The target is a YCII-related domain-containing protein from Actinomycetota: MKYAMLIYGDDSQWVDLPGEEKVKLRAEEMPRWVALFEELQKADPDVSGHELDGRTTAKVVRVRDGERIVTDGPFAETKEVVGGVFLADLPDLDEAIRLASQIPVAEMGSIEIRPVVQ

The starting design is a 91-residue minibinder: SDLEEIAELVAKFYPMARLGGKRFGKDFVENLPPEAREEAKRLLREKLKESPLIREVLDDAVASGDPNVVESFIYAALAAIGYFLYKKAQQ

Backbone model:
């Protein structure tokens, strides 16, 4: 069954860190990301993944009474915004939860897992 | 050897850079100290001459016909070398 894994995080503290600290944190995460991507590709060779740009690039579009309304940023005043997505065909929800728990962002943010219809 | 370890890291980082975005490619490389970035570039040029594995991954990226895929390879390779240098310095 195909699942969407929506990665929600708050990187406001990350952007202000010194470059040396950024390198340290990323290097500590790299073996975990490598292991995760190897598992995702073994489960679904056609797995897709995309990192989204920061919250300040977001636009919200609505149409009301035939009029287009465009506003900046994520809709709500939230600490966590979607920053990435994986789409993967996995055996079941338990496997999706197991893999999502290995995403490093899950320790400080959230991973929302939703089955894709059909 | 260092050369073999680097080549293996490049092969592992390339899919990660393609799927995970700039977090582990471009951003990692750009935050390295300048001297580490230049050393990574030097090693990449040297490794392309000496490693069939690195050449295979580069050839795959070139065969895609998409310059963004080739750019992803370059950043993944630099990130892999930078990671190797970082881990070595931690010992």
């Amino acid at each position: 069954m195909k699942y969407a894994m929506l990665i929600y995080g708050d990187d406001s503290q990350w952007v202000d860190l010194p470059g040396e600290e950024k390198v340290k944190l990323r290097a500590e995460e790299m073996p975990r990301w490598v292991a995760l991507f190897e598992e995702l590709q073994k489960a679904d060779p056609d797995v897709s993944g995309h990192e989204l740009d920061g919250r300040t690039t977001a636009k919200v579009v609505r149409v009301r009474d035939g009029e287009r309304i465009v506003t900046d940023g994520p809709f709500a005043e939230t600490k966590e915004v979607v920053g990435g997505v994986f789409l993967a065909d996995l055996p079941d929800l338990d496997e999706a939860i197991r893999l999502a728990s290995q995403i490093p962002v899950a320790e400080m943010g959230s991973i929302e897992i939703r089955p894709v219809v059909q | 050897s260092d050369l073999e370890e680097i080549a293996e890291l490049v092969a592992k980082f390339y899919p990660m850079a393609r799927l995970g975005g700039k977090r582990f490619g471009k951003d990692f490389v750009e935050n390295l100290p300048p001297e580490a970035r230049e050393e990574a570039k030097r090693l990449l040029r040297e490794k392309l001459k000496e490693s069939p594995l690195i050449r295979e991954v580069l050839d795959d990226a070139v065969a895609s016909g998409d310059p963004n895929v080739v750019e992803s390879f370059i950043y993944a390779a630099l990130a892999a070398i930078g990671y190797f240098l970082y881990k070595k310095a931690q010992q």

The target's site combines a helical surface running from Gly19 to Gln41, with hydrophobic residues such as Met30, Trp33 and Phe37, and a strand running from Ser48 to Leu52. All structures and binding changes here are computed, and none is confirmed by measurement. Every change is made to the binder's working design, the best so far.

## Trial 1

Problem: Classify the effect of Phe28→Tyr on predicted affinity: enhancing, neutral or detrimental?

Solution: Detrimental. Phe28, in helix 2, packs against target Val23, Arg26, Ala27 and Met30. Tyrosine loses Ala27, and binder Asn31 loses target Lys22. The added hydroxyl probably suits this largely nonpolar patch poorly. The starting design stays.

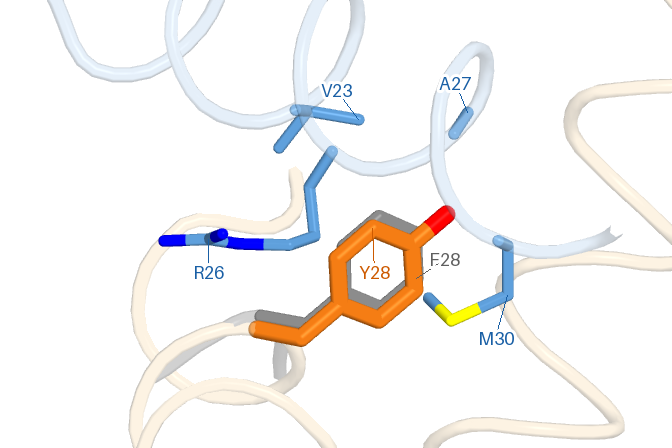
Phe28→Tyr beside target Val23, Arg26, Ala27 and Met30, with the old side chain gray, the new one orange and target residues blue. Throughout, dashed lines are the polar contacts of just the one model drawn; only those that persist from model to model count as bonds in the text.

## Trial 2

Problem: What would you expect Lys12→Ile with Leu32→Thr to do to binding?

Solution: Probably weaken it greatly. Lys12 in helix 1 rests on target Val34, and loop residue Leu32 on target Val23. The variant has no reliable placement, so neither change can be singled out. Both are discarded.

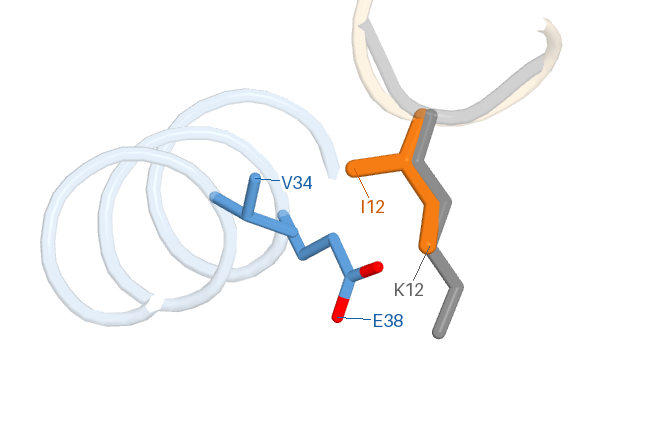
Lys12→Ile near target Val34 and Glu38.

## Trial 3

Problem: Does Tyr86→Lys make the binder less sticky toward the target?

Solution: Yes, far less, by prediction. Tyr86 in helix 5 covers target Val23 and Ala27; with lysine, the binding arrangement becomes uncertain. A flexible, charged chain is probably a poor cover for these nonpolar residues. Tyr86 stays.

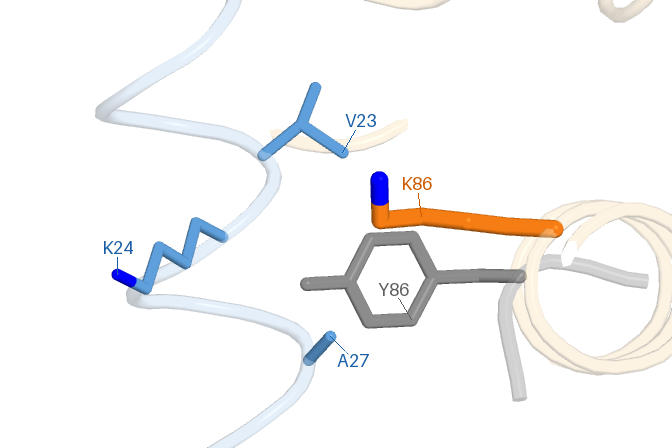
Tyr86→Lys near target Val23, Lys24 and Ala27.

## Trial 4

Problem: Predict the direction in which Lys12→Leu with Leu19→Pro shifts affinity.

Solution: Downward; affinity likely drops sharply. The binder shifts, and Leu12 reaches beyond target Val34 to Phe37, Glu38 and Gln41. Leu19 packs against target Phe37, Gln41, Val47 and Ser48; proline keeps only Ser48, adding packing and a backbone hydrogen bond with His50. Binder Met16 and Phe24 also lose contacts. Proline may distort helix 1, but its effect is not isolated. Neither change is kept.

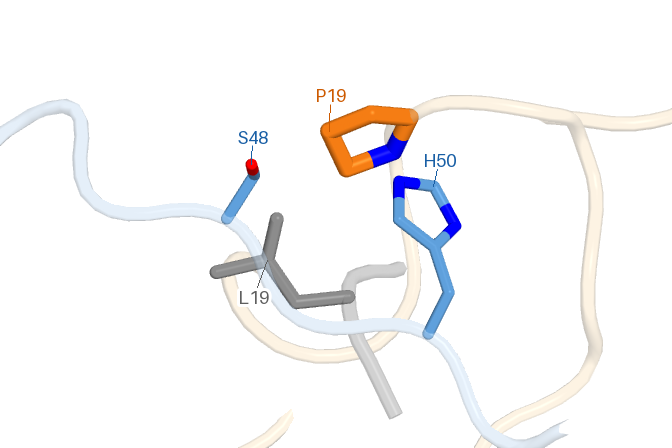
Leu19→Pro near target Ser48 and His50, with the old binder laid onto the new pose.

## Trial 5

Problem: Pick the word for the Arg18→Met variant's predicted binding: stronger or weaker?

Solution: Weaker. Either residue in helix 1 only grazes target Gly49, so local contacts do not explain this. Binder Met16 loses its packing on target Trp33, suggesting an indirect effect. Arg18 stays.

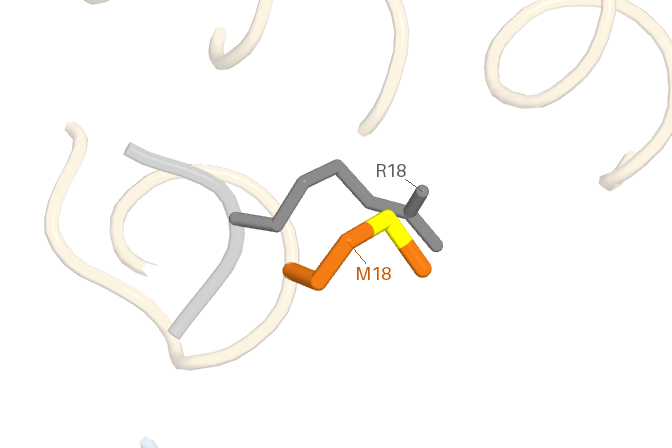
Arg18→Met, with no target residue close enough to draw.

## Trial 6

Problem: Is Arg23→Lys with Tyr83→Arg predicted to be enhancing, neutral or detrimental?

Solution: Detrimental. Lys23 in helix 2 keeps the backbone hydrogen bond to target Glu51 and adds packing there. Arg83 in helix 5 retains tyrosine's contacts with target Ala27, Met30 and Pro31, adding a hydrogen bond to Ala27's backbone. These gains do not explain the decline, though placing a charge on a nonpolar patch might. Both changes are dropped.

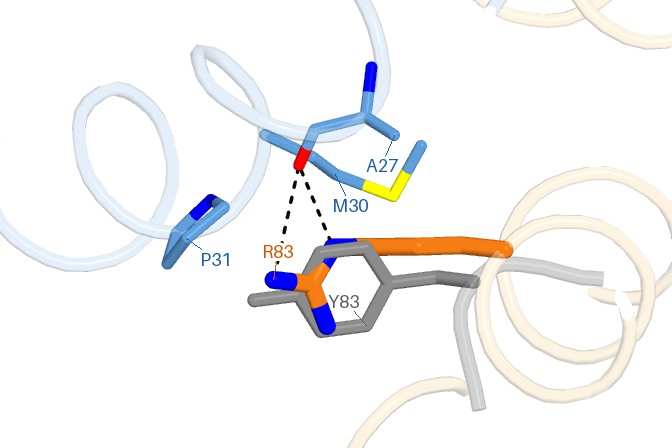
Tyr83→Arg beside target Ala27, Met30 and Pro31.

## Trial 7

Problem: How would you expect Phe24→Tyr with Phe28→Arg to affect binding, if at all?

Solution: Probably weaken it severely. Phe24 in helix 2 lies against target Arg26, Glu29, Met30 and Trp33, sharing Arg26 and Met30 with Phe28. No trustworthy pose emerges. Making both rings' positions more polar plausibly undermines this hydrophobic cluster. The phenylalanines stay.

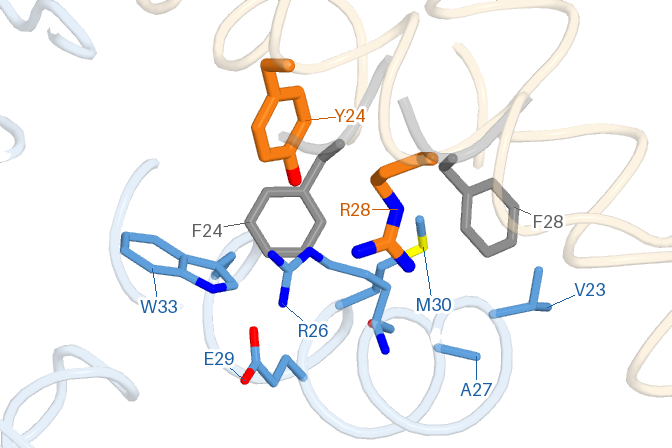
Phe24→Tyr and Phe28→Arg laid onto the earlier pose, near target Val23, Arg26, Met30 and Trp33.

## Trial 8

Problem: With Pro15→Phe and Phe28→Tyr, does the binder become less sticky?

Solution: Yes, much less in the model, which cannot place it confidently. Pro15 in helix 1 only brushes target Gln41. Tyr28 alone costs less, so a bulky ring at 15 probably adds harm, at least in this pairing. Neither is kept.

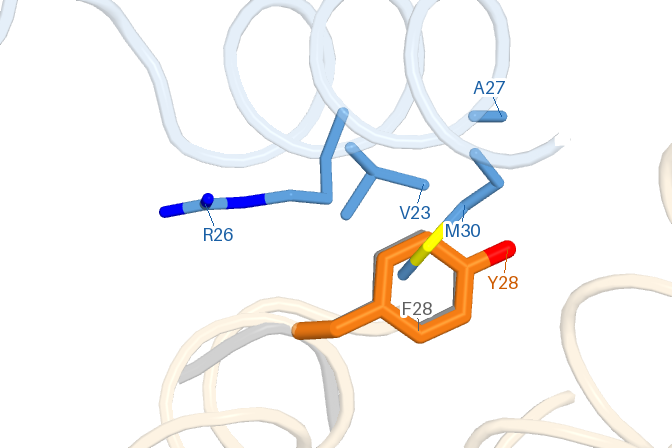
Phe28→Tyr near target Val23, Arg26, Ala27 and Met30.

## Trial 9

Problem: Which way do you predict Pro15→Val with Arg45→Glu shifts affinity?

Solution: Upward; affinity likely rises. Val15 still only grazes target Gln41, and position 45 in helix 3 has no lasting target contact. Binder Leu19 gains a backbone hydrogen bond with target Gly49 but loses Val47 and Ser48. Binder Phe24 trades target Arg26 for Val34, and binder Asp27 reaches target Trp14. Replacing proline may relax helix 1, though the credit cannot be divided. Both changes enter the working design.

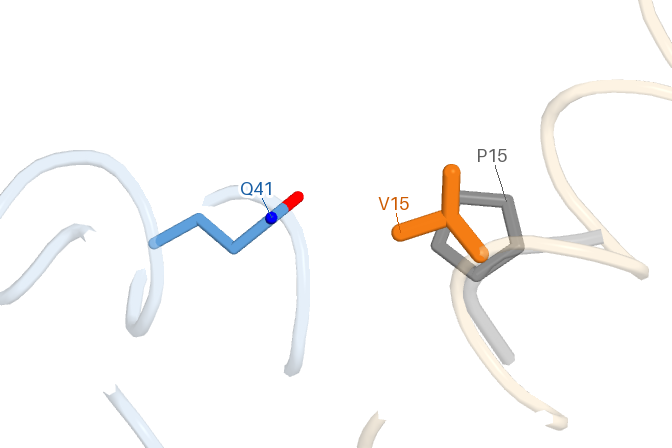
Pro15→Val beside target Gln41.

## Trial 10

Problem: Is predicted binding stronger or weaker with Lys12→Phe and Phe28→Glu?

Solution: Far weaker, with no dependable pose. In the working design, Lys12 forms a salt bridge with target Glu38, which phenylalanine cannot make. Glutamate meanwhile puts a charge where Phe28 meets target Val23 and Ala27. Either could be costly, and both are discarded.

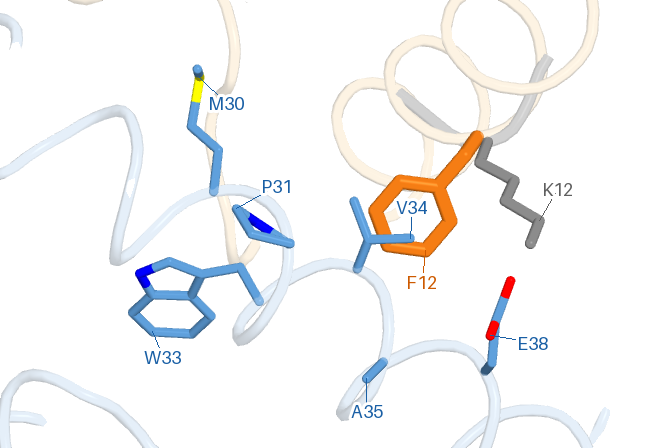
Lys12→Phe laid onto the earlier pose, near target Trp33, Val34 and Glu38.

## Trial 11

Problem: Classify the predicted effect of Asp27→Glu with Phe28→Gly: enhancing, neutral or detrimental?

Solution: Strongly detrimental, and the binder's placement is uncertain. Asp27 in helix 2 touches target Trp14 and pairs with target Arg26. Glutamate preserves the charge, whereas glycine removes the neighbouring ring and can loosen a helix, making it the likelier, unproven cause. Neither is kept.

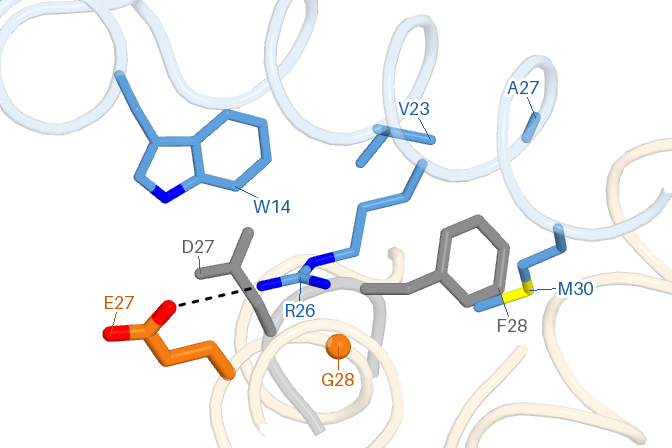
Asp27→Glu and Phe28→Gly near target Trp14, Val23, Arg26 and Met30.

## Trial 12

Problem: What do you expect Lys12→Met with Asn31→Leu to do to binding strength?

Solution: Probably reduce it greatly; no convincing pose is found. Methionine cannot form Lys12's salt bridge with target Glu38. Leucine replaces a small polar residue in helix 2 that sits against target Gly19 and Lys22. The effects cannot be separated, and both changes are dropped.

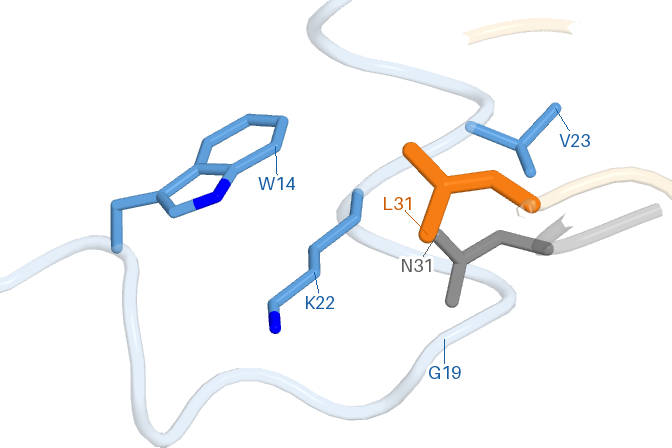
Asn31→Leu near target Trp14, Gly19, Lys22 and Val23.

## Trial 13

Problem: Does the Gly21→Lys variant become less sticky toward the target?

Solution: No, it is predicted to become stickier. Gly21 in helix 2 hardly reaches target Glu51. Lysine forms a salt bridge with it and packs against target Trp33, so both its charged tip and hydrocarbon stem seem useful. Binder Gly20 gains a backbone hydrogen bond with Glu51, although binder Arg23 loses its salt bridge to target Asp53. Lys21 joins the working design.

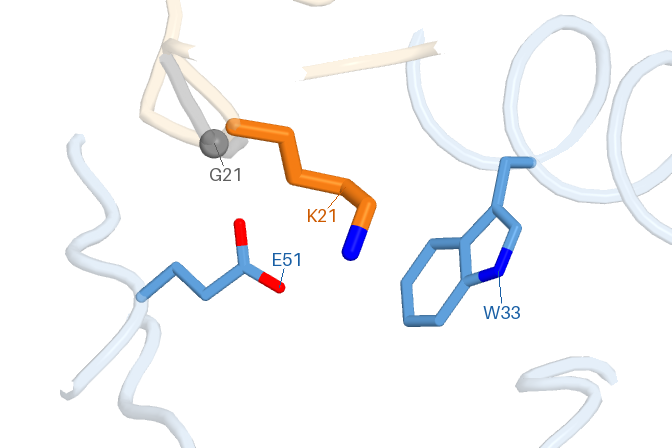
Gly21→Lys beside target Trp33 and Glu51.

## Trial 14

Problem: Predict the direction of the affinity shift for Phe13→Ala with Phe28→Tyr.

Solution: Downward; affinity likely falls steeply. Phe13 in helix 1 covers target Met30 and Val34, whereas alanine scarcely reaches Met30. Tyr28 loses Met30 too, and binder Phe24, Asp27 and Tyr86 each lose a contact. Uncovering Met30 probably outweighs the gains elsewhere. Neither change is kept.

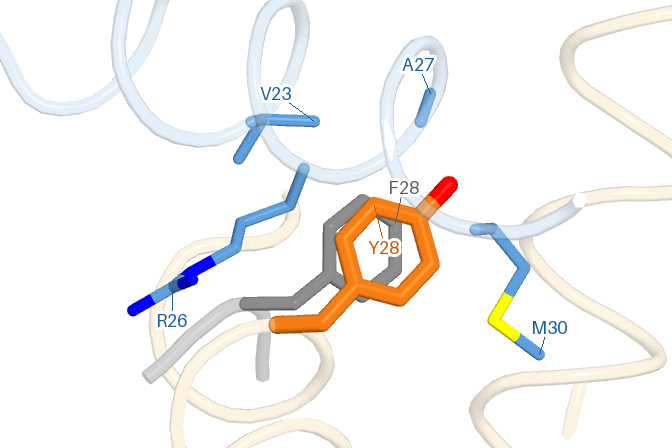
Phe28→Tyr beside target Val23, Arg26, Ala27 and Met30.

## Trial 15

Problem: Which word fits predicted binding with Gly25→Leu and Val57→Ile: stronger or weaker?

Solution: Stronger. Leu25 in helix 2, like glycine, only skims target Met30, and position 57 in helix 4 makes no stable target contact. Binder Val15 now packs on target Gln41; Leu19 regains target Val47 and Ser48 but loses Gln41 and the Gly49 hydrogen bond. Binder Met16 loses target Val34. These exchanges give no clear explanation, though the changes may steady the binder's fold. Both are carried forward.

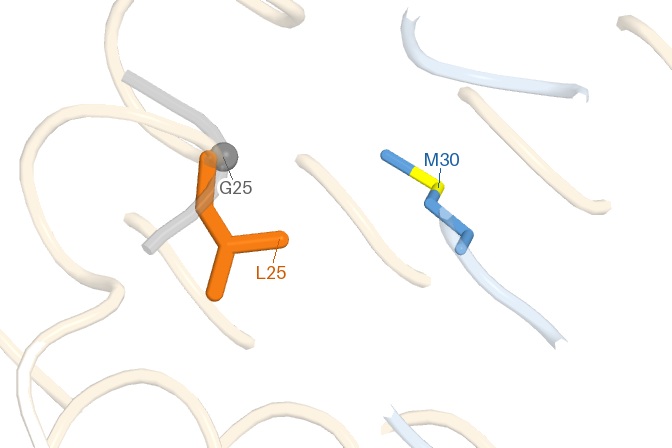
Gly25→Leu near target Met30.

## Trial 16

Problem: Classify Val15→Asn by its predicted effect on affinity: enhancing, neutral or detrimental?

Solution: Neutral. Asparagine replaces valine's packing on target Gln41 with a hydrogen bond, while binder Met16 regains target Val34 and Leu19 regains Gln41. Either modestly sized side chain seems acceptable beside this polar partner. Val15 stays.

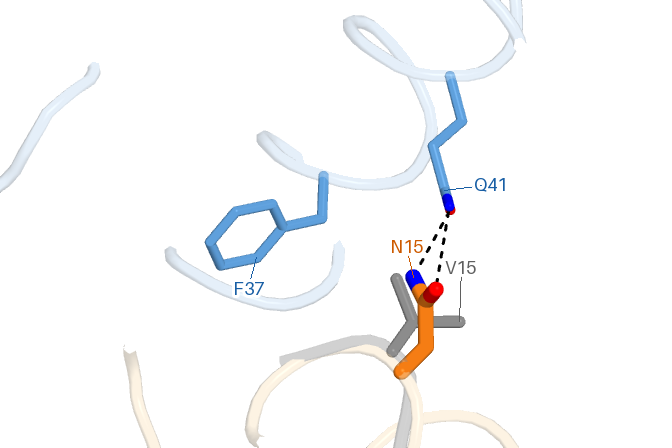
Val15→Asn beside target Phe37 and Gln41.

## The overall design

The best design carries Pro15→Val, Gly21→Lys, Gly25→Leu, Arg45→Glu and Val57→Ile. It has a confidently modelled interface and is predicted to bind far better than the start.

Its sequence is: SDLEEIAELVAKFYVMARLGKKRFLKDFVENLPPEAREEAKRLLEEKLKESPLIREILDDAVASGDPNVVESFIYAALAAIGYFLYKKAQQ

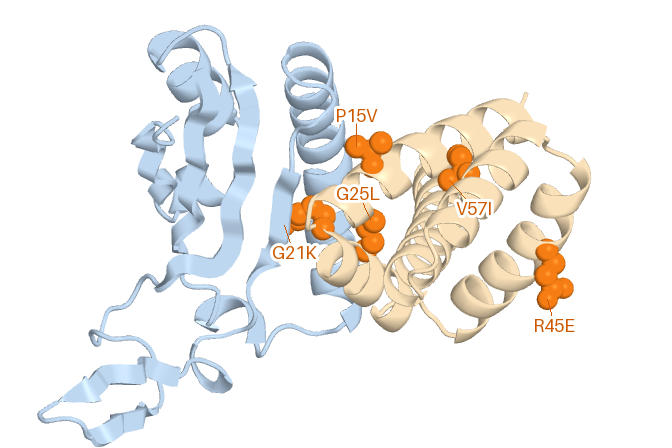
The final complex, with the target pale blue, the binder pale orange and side chains that differ from the start as orange spheres.

## What this target wants

The predictions favor a hydrophobic centre. Binder Phe13, Phe24, Phe28 and Tyr83 surround target Met30; Met16 and Leu19 cover target Phe37; and Phe28, Leu32 and Tyr86 cover target Val23. Single changes support keeping Phe28 and Tyr86, while evidence for the others comes from paired changes or contacts alone.

Around that centre, they favor complementary charges: binder Lys12 with target Glu38, Arg23 with target Glu51 and Asp53, and Asp27 with target Arg26. Lys21 is the only isolated improvement, though in the final model it packs on target Trp33 and Phe37 without its salt bridge. Position 15 accepts valine or asparagine, and Arg18 is worth keeping despite its slight contact.

The predictions disfavor polar or tiny replacements for the aromatic residues and, less certainly, proline at 19 or hydrophobic replacements for Lys12. Extra contacts alone do not guarantee better predicted binding.